# Fitting a nanobody to a cysteine methyltransferase

How do you cover exposed leucines when charged side chains lie all around them? Our target, a cysteine methyltransferase, poses this problem with a site made of helices and loops. Its hydrocarbon patches favor burial, while its arginines and acids need polar partners if they are to give up water.

Target sequence: MDQLYFERSKRQLLRDALRPNEQRDLAFRRMILSIPSGKVSTYGAVAAAAGYPRYHRAVARLLRTDPADSLPWQRVLGAGGEIKLRGAAAKEQRARLKLEGVAFISGRVDMNQFEHILAPWQVYRTE

Starting nanobody: QVQLQESGGGLVQPGGSLRLSCAASGSISSLYRMGWYRQDPGKGRELVALIYSNGRTDYAGSVKGRFTISRDNAKNTVYLEMSSLKPEDTAVYYCNAIKIDSNLNVYAFWGQGTQVTVSS

A model of the two together, with the target as the first chain:
């Protein structure tokens, strides 16, 4: 009996129990959780690496609706290192990033230094 | 490792009401969502209603406005209030729970089902 094949088949069957938008959001969560402290990514890069290019707005929606601190939401920015949040949330995002050692240049994160390049979603990661 | 026990099914006339209950026990921390599915003989299970851990709800179009899903966190119990029942609501109703662990593995759990029959 191939134990690895059995475990991969079981995990695939259980993931198929999710609705299509739930499967997408799970992939987004996996990408966001992979961003190390002191590094950042963008809504578009998260969406693309998760296998859903053009779904950057769904990444933003996920981060608004998930419970506070369930994901490292502060590490996800707009293109070019822009903080897209407003008001108190923007101030909190900036403060959290500074505590992680992330630097800002002219109000944007220095993406040349701090951007984390996300590995694409792959089936083989479960082996 | 999650056990689900449905109750509250029965026979009711068209236009009537029923309340289904689903009590969850076992390793129930970090459940992602619970909900109700139903199944006619010879058909697959159809989604009826969902309630997510953040309180969001979703309904099949055929039951929207007639059914309400709710949760009592103290009792770890989910309810389906069914009103304005129609003969086409006749089915076995199954409680379902989805757990997503910290490694993002997905687990599905099902109850044994409770019969709802709507007939004159």
């Amino acid at each position: 009996m191939d134990q690895l094949y059995f475990e991969r088949s079981k995990r695939q069957l259980l993931r198929d129990a999710l609705r299509p938008n739930e499967q997408r959001d799970l992939a987004f969560r996996r990408m966001i959780l992979s961003i190390p402290s002191g590094k950042v990514s963008t809504y578009g890069a998260v969406a693309a690496a998760a296998g859903y290019p053009r779904y950057h707005r769904a990444v933003a929606r996920l981060l608004r609706t998930d419970p506070a601190d369930s994901l490292p939401w502060q590490r996800v920015l707009g293109a070019g290192g822009e903080i897209k949040l407003r008001g108190a949330a923007a101030k909190e995002q900036r403060a959290r990033l500074k505590l992680e050692g992330v630097a800002f240049i002219s109000g944007r994160v220095d993406m040349n230094q701090f951007e984390h390049i996300l590995a694409p979603w792959q089936v083989y990661r479960t082996e | 490792q999650v056990q689900l026990q449905e109750s509250g099914g029965g026979l009711v006339q068209p236009g009537g009401s029923l309340r289904l209950s689903c009590a969850a026990s076992g390793s129930i921390s970090s459940l992602y969502r619970m909900g109700w599915y139903r199944q006619d003989p010879g058909k697959g299970r159809e989604l009826v209603a969902l309630i997510y851990s953040n309180g969001r709800t979703d309904y099949a179009g055929s039951v929207k406005g007639r059914f309400t899903i709710s949760r009592d966190n103290a009792k770890n119990t989910v309810y389906l209030e069914m009103s304005s029942l129609k003969p086409e609501d006749t089915a076995v109703y199954y409680c379902n729970a989805i757990k997503i662990d910290s490694n993002l593995n997905v687990y599905a759990f099902w109850g044994q089902g409770t019969q709802v029959t709507v007939s004159s």

Numbering runs sequentially along each chain, without an antibody scheme. Every structure and every effect on binding here is computed, not measured. Each step makes substitutions in the template, the best binder so far, and is compared with it.

## The binder's three CDR loops

Would Y32K with V106M hurt how this binder sticks to the target? Y32, in CDR1, rests against target E22, and V106, in CDR3, against target L14 and L18. Yes, the pair is predicted to hurt badly, so the template stays. No reliable binding arrangement emerges. Trading a ring for a flexible cation, or a compact side chain for a long one, could spoil the fit.

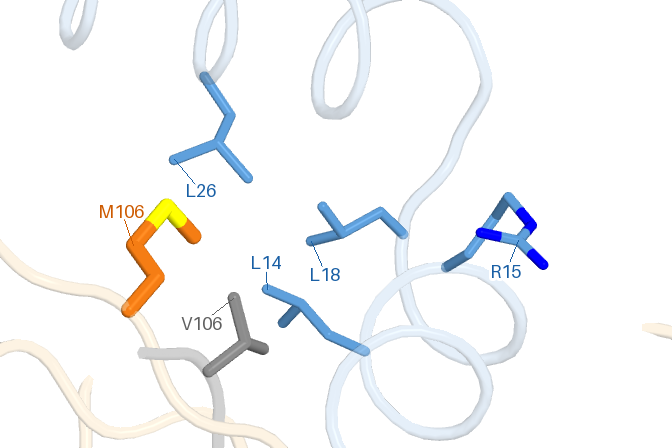
V106M near target L14, L18 and L26, with the old side chain gray, the new one orange and target residues blue. In every panel, a dashed line is a polar contact in that particular model; the discussion ignores those that don't recur across predictions.

True or false: with N54K and N103D, the binder holds the target less well? N54, in CDR2, grazes target T65, while N103, in CDR3, has no lasting contact. False: predicted binding improves, and this becomes the template. K54 lies against target A68, and D103 makes a backbone hydrogen bond with target R30. The binder shifts, bringing its Y32 against target L26, R29 and A68, although Y52 loses a hydrogen bond to target E22 and L104 leaves target L26. Both new charges may suit their surroundings, with target D69 near one and R30 near the other, but their effects cannot be separated.

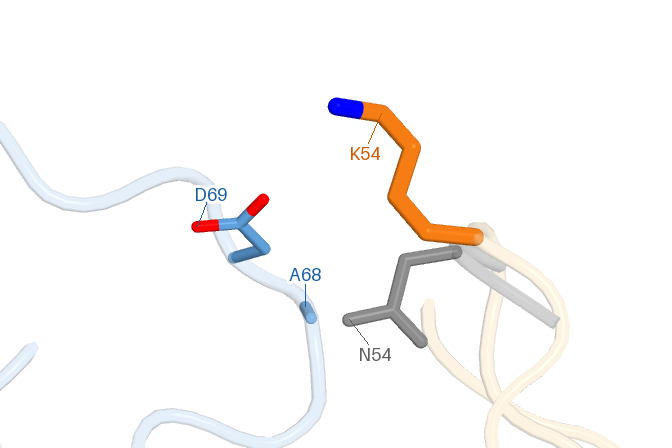
N54K beside target A68 and D69, with the old binder laid onto the new pose.

## Around the target's E22 and R19

Before R33E and Y107D go on the order sheet, do they hurt binding? R33, in CDR1, forms a salt bridge with target E22 and a hydrogen bond to the target backbone at A17. Y107, in CDR3, leans on target K10. Yes, predicted binding suffers greatly, and neither is kept. The complex is too uncertain to inspect, but an acid at position 33 would probably repel the glutamate that arginine attracted.

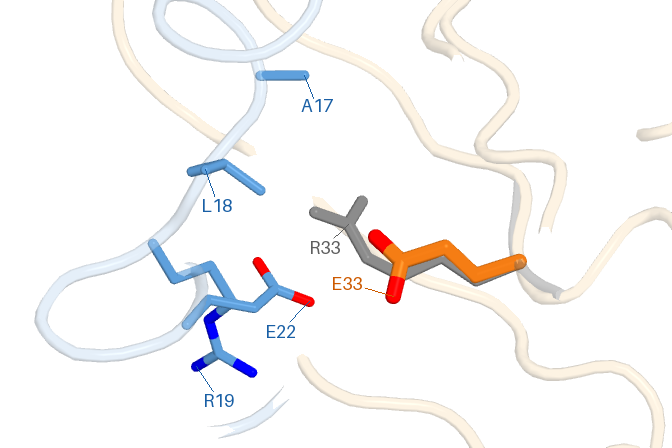
R33E near target A17, R19 and E22, overlaid on the earlier pose.

How would you rate Y32K with R56Y? Y32 now touches target L26, R29 and A68. R56, in CDR2, hydrogen-bonds to the target backbone at T65 and lies along P67. Most likely very harmful, by prediction, so the template stands. No convincing pose is found. Lysine would put positive charge near target R29, and tyrosine may be unable to reach the backbone as arginine does.

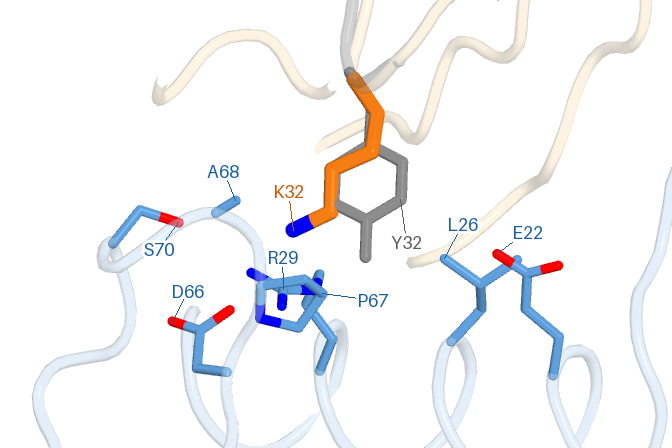
Y32K near target L26, R29 and A68, overlaid on the earlier pose.

Do R33K, L50P and S53A together increase binding, decrease it or leave it unchanged? R33 holds target E22 and A17, while in CDR2, L50 rests on target R19 and S53 brushes target A68. Predicted binding decreases sharply, and all are dropped. The binder finds no dependable placement. Lysine keeps the charge but lacks arginine's forked hydrogen-bonding group, and proline could distort the strand leading into the loop.

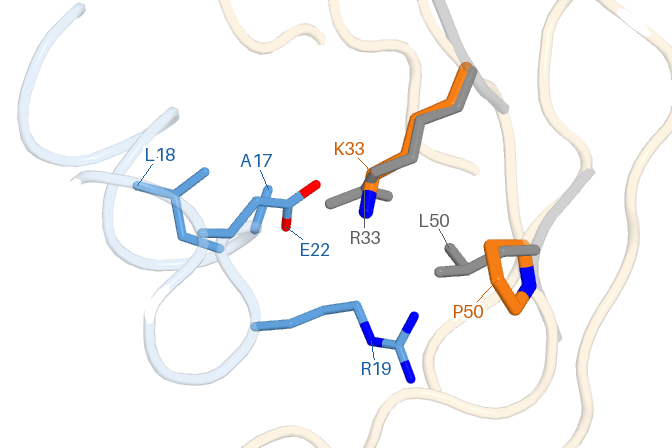
R33K and L50P near target A17, R19 and E22, overlaid on the earlier pose.

Is the L50D, Y107L variant a weaker or stronger partner? L50 contacts target R19, and Y107 contacts target K10. Much weaker, the prediction suggests, so the template stays. D50 does form a salt bridge with R19, but L107 only skims target K10 and L14. The binder's K54 gains contact with target P67, while R56 loses its bond to target T65. An added salt bridge may not repay the loss of nonpolar cover, especially as binder D58 already supplies R19 with an acid.

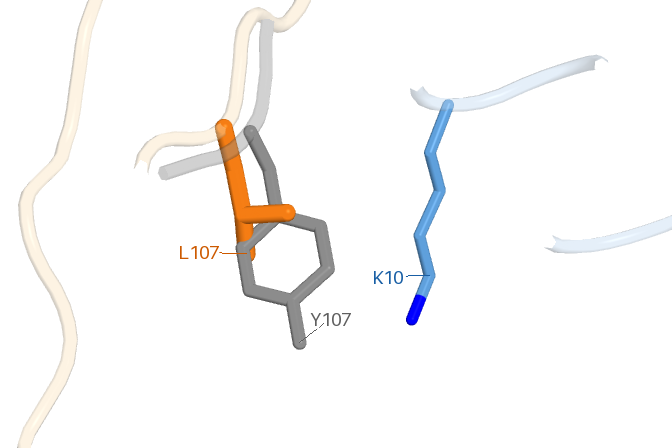
Y107L beside target K10.

## CDR3 and the CDR2 contact with target P67

Would I98G with N105Y hurt binding? Both sit in CDR3, where I98 lightly touches target L14 and A17, and N105 hydrogen-bonds to target R30. Yes, a large loss is predicted, and neither is carried forward. With no trustworthy pose, we can only infer that glycine loosens the loop or that tyrosine cannot replace the small polar amide.

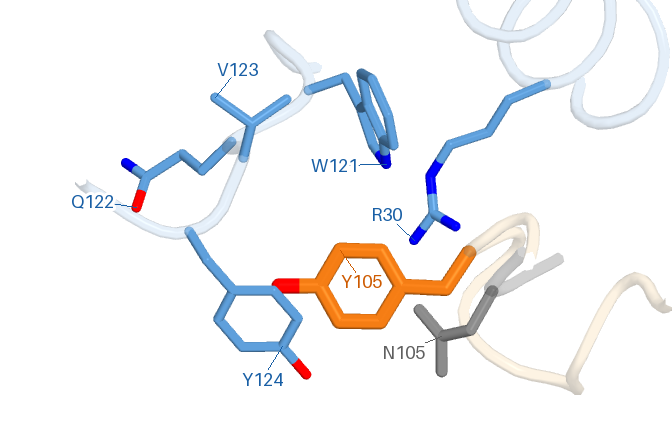
N105Y near target R30 and W121, overlaid on the earlier pose.

True or false: Y52W with I98L weakens binding? Y52, in CDR2, hydrogen-bonds to target R19 and rests on P67, while I98 sits at the fringe of target L14 and A17. False: the pair is predicted to bind better and enters the template. W52 gives up the hydrogen bond but spreads over target R19, P67 and A68, and L98 remains in light contact. The binder's K54 gains a hydrogen bond to the target backbone at D69, though R33 comes close to the like charge of target R19. The broader ring or the new bond may help, but neither substitution is isolated.

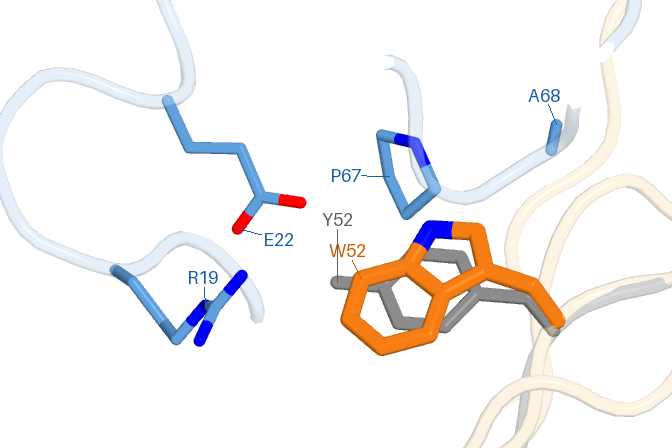
Y52W among target R19, E22, P67 and A68.

Before we order L31F, W52Y and Y107F, do they cost any binding? L31, in CDR1, has no regular target contact, W52 covers target R19, P67 and A68, and Y107 earlier leaned on target K10. No, they are predicted to help, giving a new template. Y52 recovers its hydrogen bond to R19 and stays against P67, and the close approach of binder R33 to R19 disappears, which may ease repulsion. Neither phenylalanine touches the target consistently, so contacts do not explain any part they play. Evidently tryptophan is not required at position 52.

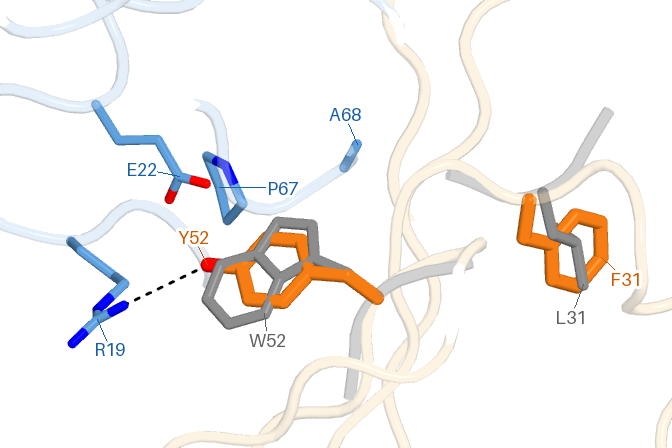
W52Y and L31F, with target R19, E22, P67 and A68.

What rating would you give R56W with D58Y? R56 binds target T65 and P67, and D58, also in CDR2, forms the salt bridge with target R19. Very harmful, according to the prediction, so both are discarded. No credible complex appears. Two bulky, uncharged rings probably cannot stand in for these polar links.

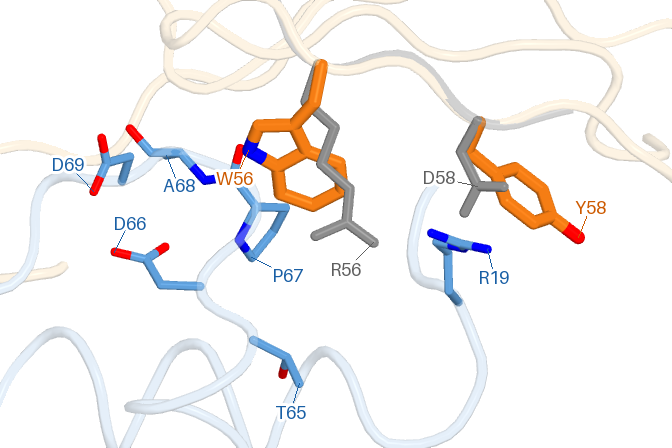
R56W and D58Y near target R19, T65 and P67, overlaid on the earlier pose.

## The target's L26–L33 helix and neighboring loop

Is binding increased, decreased or unchanged by R33T, Y52W and L104Y? R33 grips target E22 and A17, and Y52 meets target R19 and P67. L104, in CDR3, lies against target R30 and L33, with a backbone hydrogen bond to R30. It is predicted to fall steeply, leaving the template in place. The binder adopts a different pose: Y104 spans target L26, R29, R30 and L33, W52 moves to target A17, and T33 hardly reaches A17. Since W52 was accommodated earlier, the lost salt bridge or the added bulk at 104 seems the likelier cause.

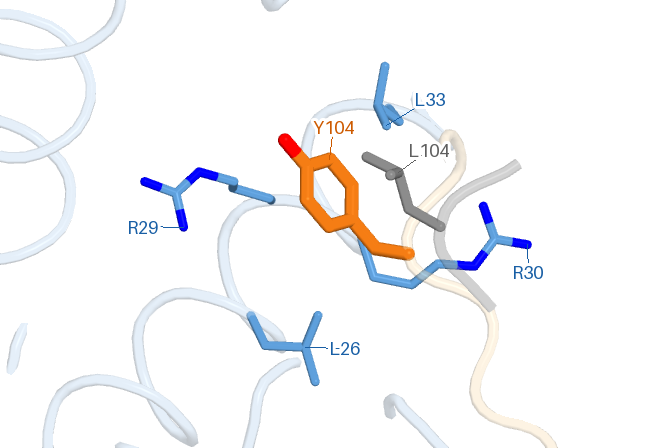
L104Y against target L26, R29, R30 and L33, with the old binder laid onto the new pose.

Does Y32F with R56K make a weaker or stronger partner? Y32 touches target L26, R29 and A68, while R56 engages target T65 and P67. A far weaker one is predicted, and the template stays. F32 keeps R29 and A68 but loses L26, and K56 keeps P67 but loses the backbone bond to T65. Preserving ring and charge is apparently not enough, so tyrosine's hydroxyl, arginine's reach or both may matter.

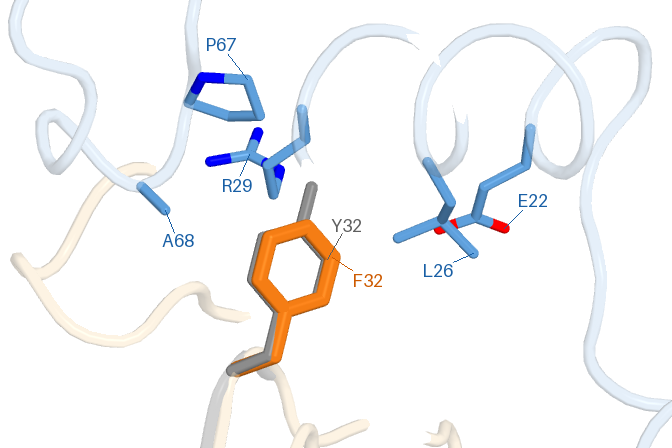
Y32F near target L26, R29 and A68.

Would S53Y with L104Q hurt the binder's hold? S53 grazes target A68, and L104 contacts target R30 and L33. Yes, binding is predicted to weaken, though less drastically than in the previous step, and the pair is set aside. Y53 still only brushes A68. Q104 lies against R30 but loses both the hydrogen bond and L33, plausibly because a polar amide is a poor partner for leucine.

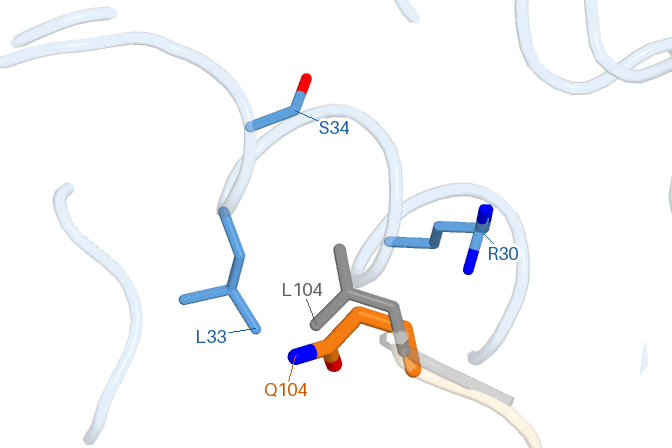
L104Q beside target R30, L33 and S34.

True or false: Y32F, R56V and A108D together weaken binding? Y32 meets target L26, R29 and A68, R56 meets target T65 and P67, and A108, in CDR3, nestles against target L13 and L14. True: predicted binding is far poorer, so none is kept. The binder shifts, with F32 moving to target E22, D108 to target A17, and V56 out of steady contact. Despite new hydrogen bonds elsewhere, framework residues Y37 and L47 lose target A17 and R19, respectively. A charge facing two leucines and a shortened side chain at 56 could both encourage this slip.

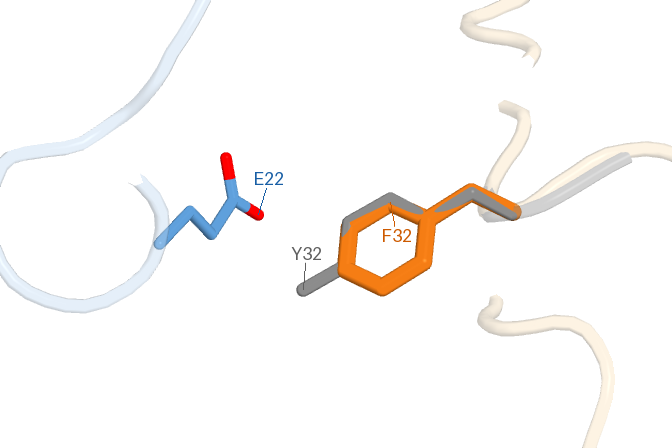
Y32F near target E22, with the old binder laid onto the new pose.

## Beside the target's L14, A17 and R19

Before R33Y, R56V and V106I are ordered, should we expect them to hurt? The arginines hold target E22, A17, T65 and P67 between them, and V106 touches target L14 and L26. Yes, computed binding suffers severely, and the template remains. No well-defined pose results. Losing both arginines' polar bonds could suffice, so this says little about isoleucine itself.

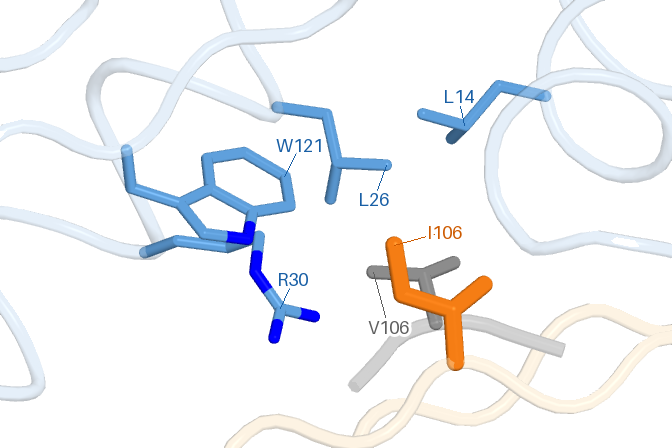
V106I near target L14, L26, R30 and W121.

How does Y52F with L98H rate? Y52 hydrogen-bonds to target R19 and touches P67, while L98 skims target L14, A17 and E22. The prediction is strongly harmful, and both are left out. The binder's placement becomes uncertain. Phenylalanine cannot make the hydrogen bond, but the tolerated W52 also lacked it, so polar histidine in place of leucine may be the greater problem.

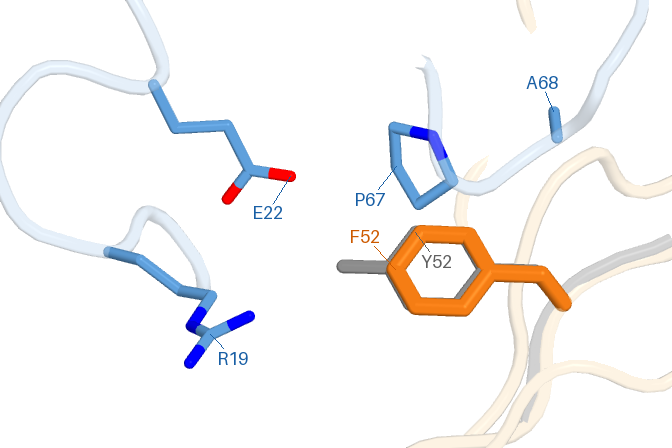
Y52F near target R19, E22, P67 and A68, overlaid on the earlier pose.

Do L50Y and N96F raise binding, lower it or leave it alone? L50 rests on target R19, and N96, at the base of CDR3, just reaches target A17. They are predicted to lower it greatly and are not adopted. No reliable pose is available to explain why, though two larger rings may crowd this stretch of the target.

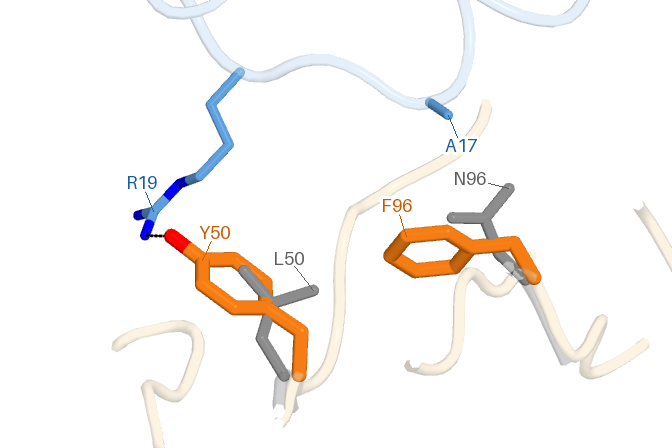
L50Y and N96F near target A17 and R19.

## What this target wants from a binder

The best design carries L31F, N54K, I98L, N103D and Y107F, with tyrosine back at position 52. It is predicted to bind far better than the starting nanobody, with a confidently modelled interface.

Final sequence: QVQLQESGGGLVQPGGSLRLSCAASGSISSFYRMGWYRQDPGKGRELVALIYSKGRTDYAGSVKGRFTISRDNAKNTVYLEMSSLKPEDTAVYYCNALKIDSDLNVFAFWGQGTQVTVSS

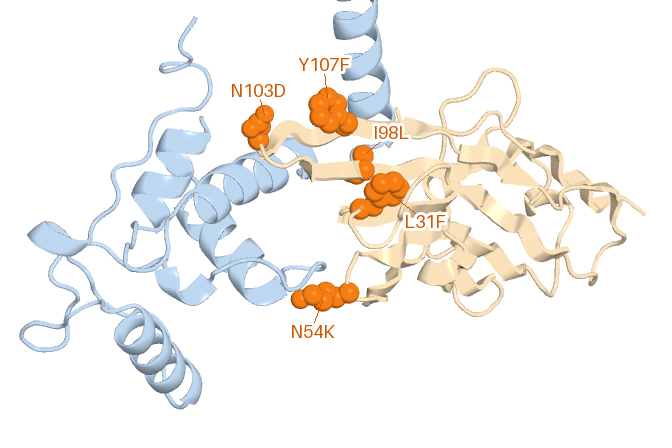
The final complex, with the target pale blue, the binder pale orange and side chains that differ from the start as orange spheres.

The predictions favor polar links with the right reach: binder R33 to target E22 and the A17 backbone, and binder R56 and K54 to the target backbone at T65 and D69. Target R19 is best served by mixed company, with the binder's D58 supplying charge, Y52 a hydrogen bond, and L47 and L50 nonpolar cover.

The target's leucines favor nonpolar partners of fitting size: binder L104 at L33, V106 at L14 and L26, A108 at L13 and L14, and the Y32 ring at L26. The binder's framework also contributes, with Y37 and W110 hydrogen-bonding to the target backbone at A17 and L13.

The predictions argue against replacing binder R33 or R56, even with lysine, against swapping Y32 for lysine or phenylalanine, and against adding charge or bulk at the snug nonpolar contacts. Because substitutions always came in groups, each of these preferences remains an inference.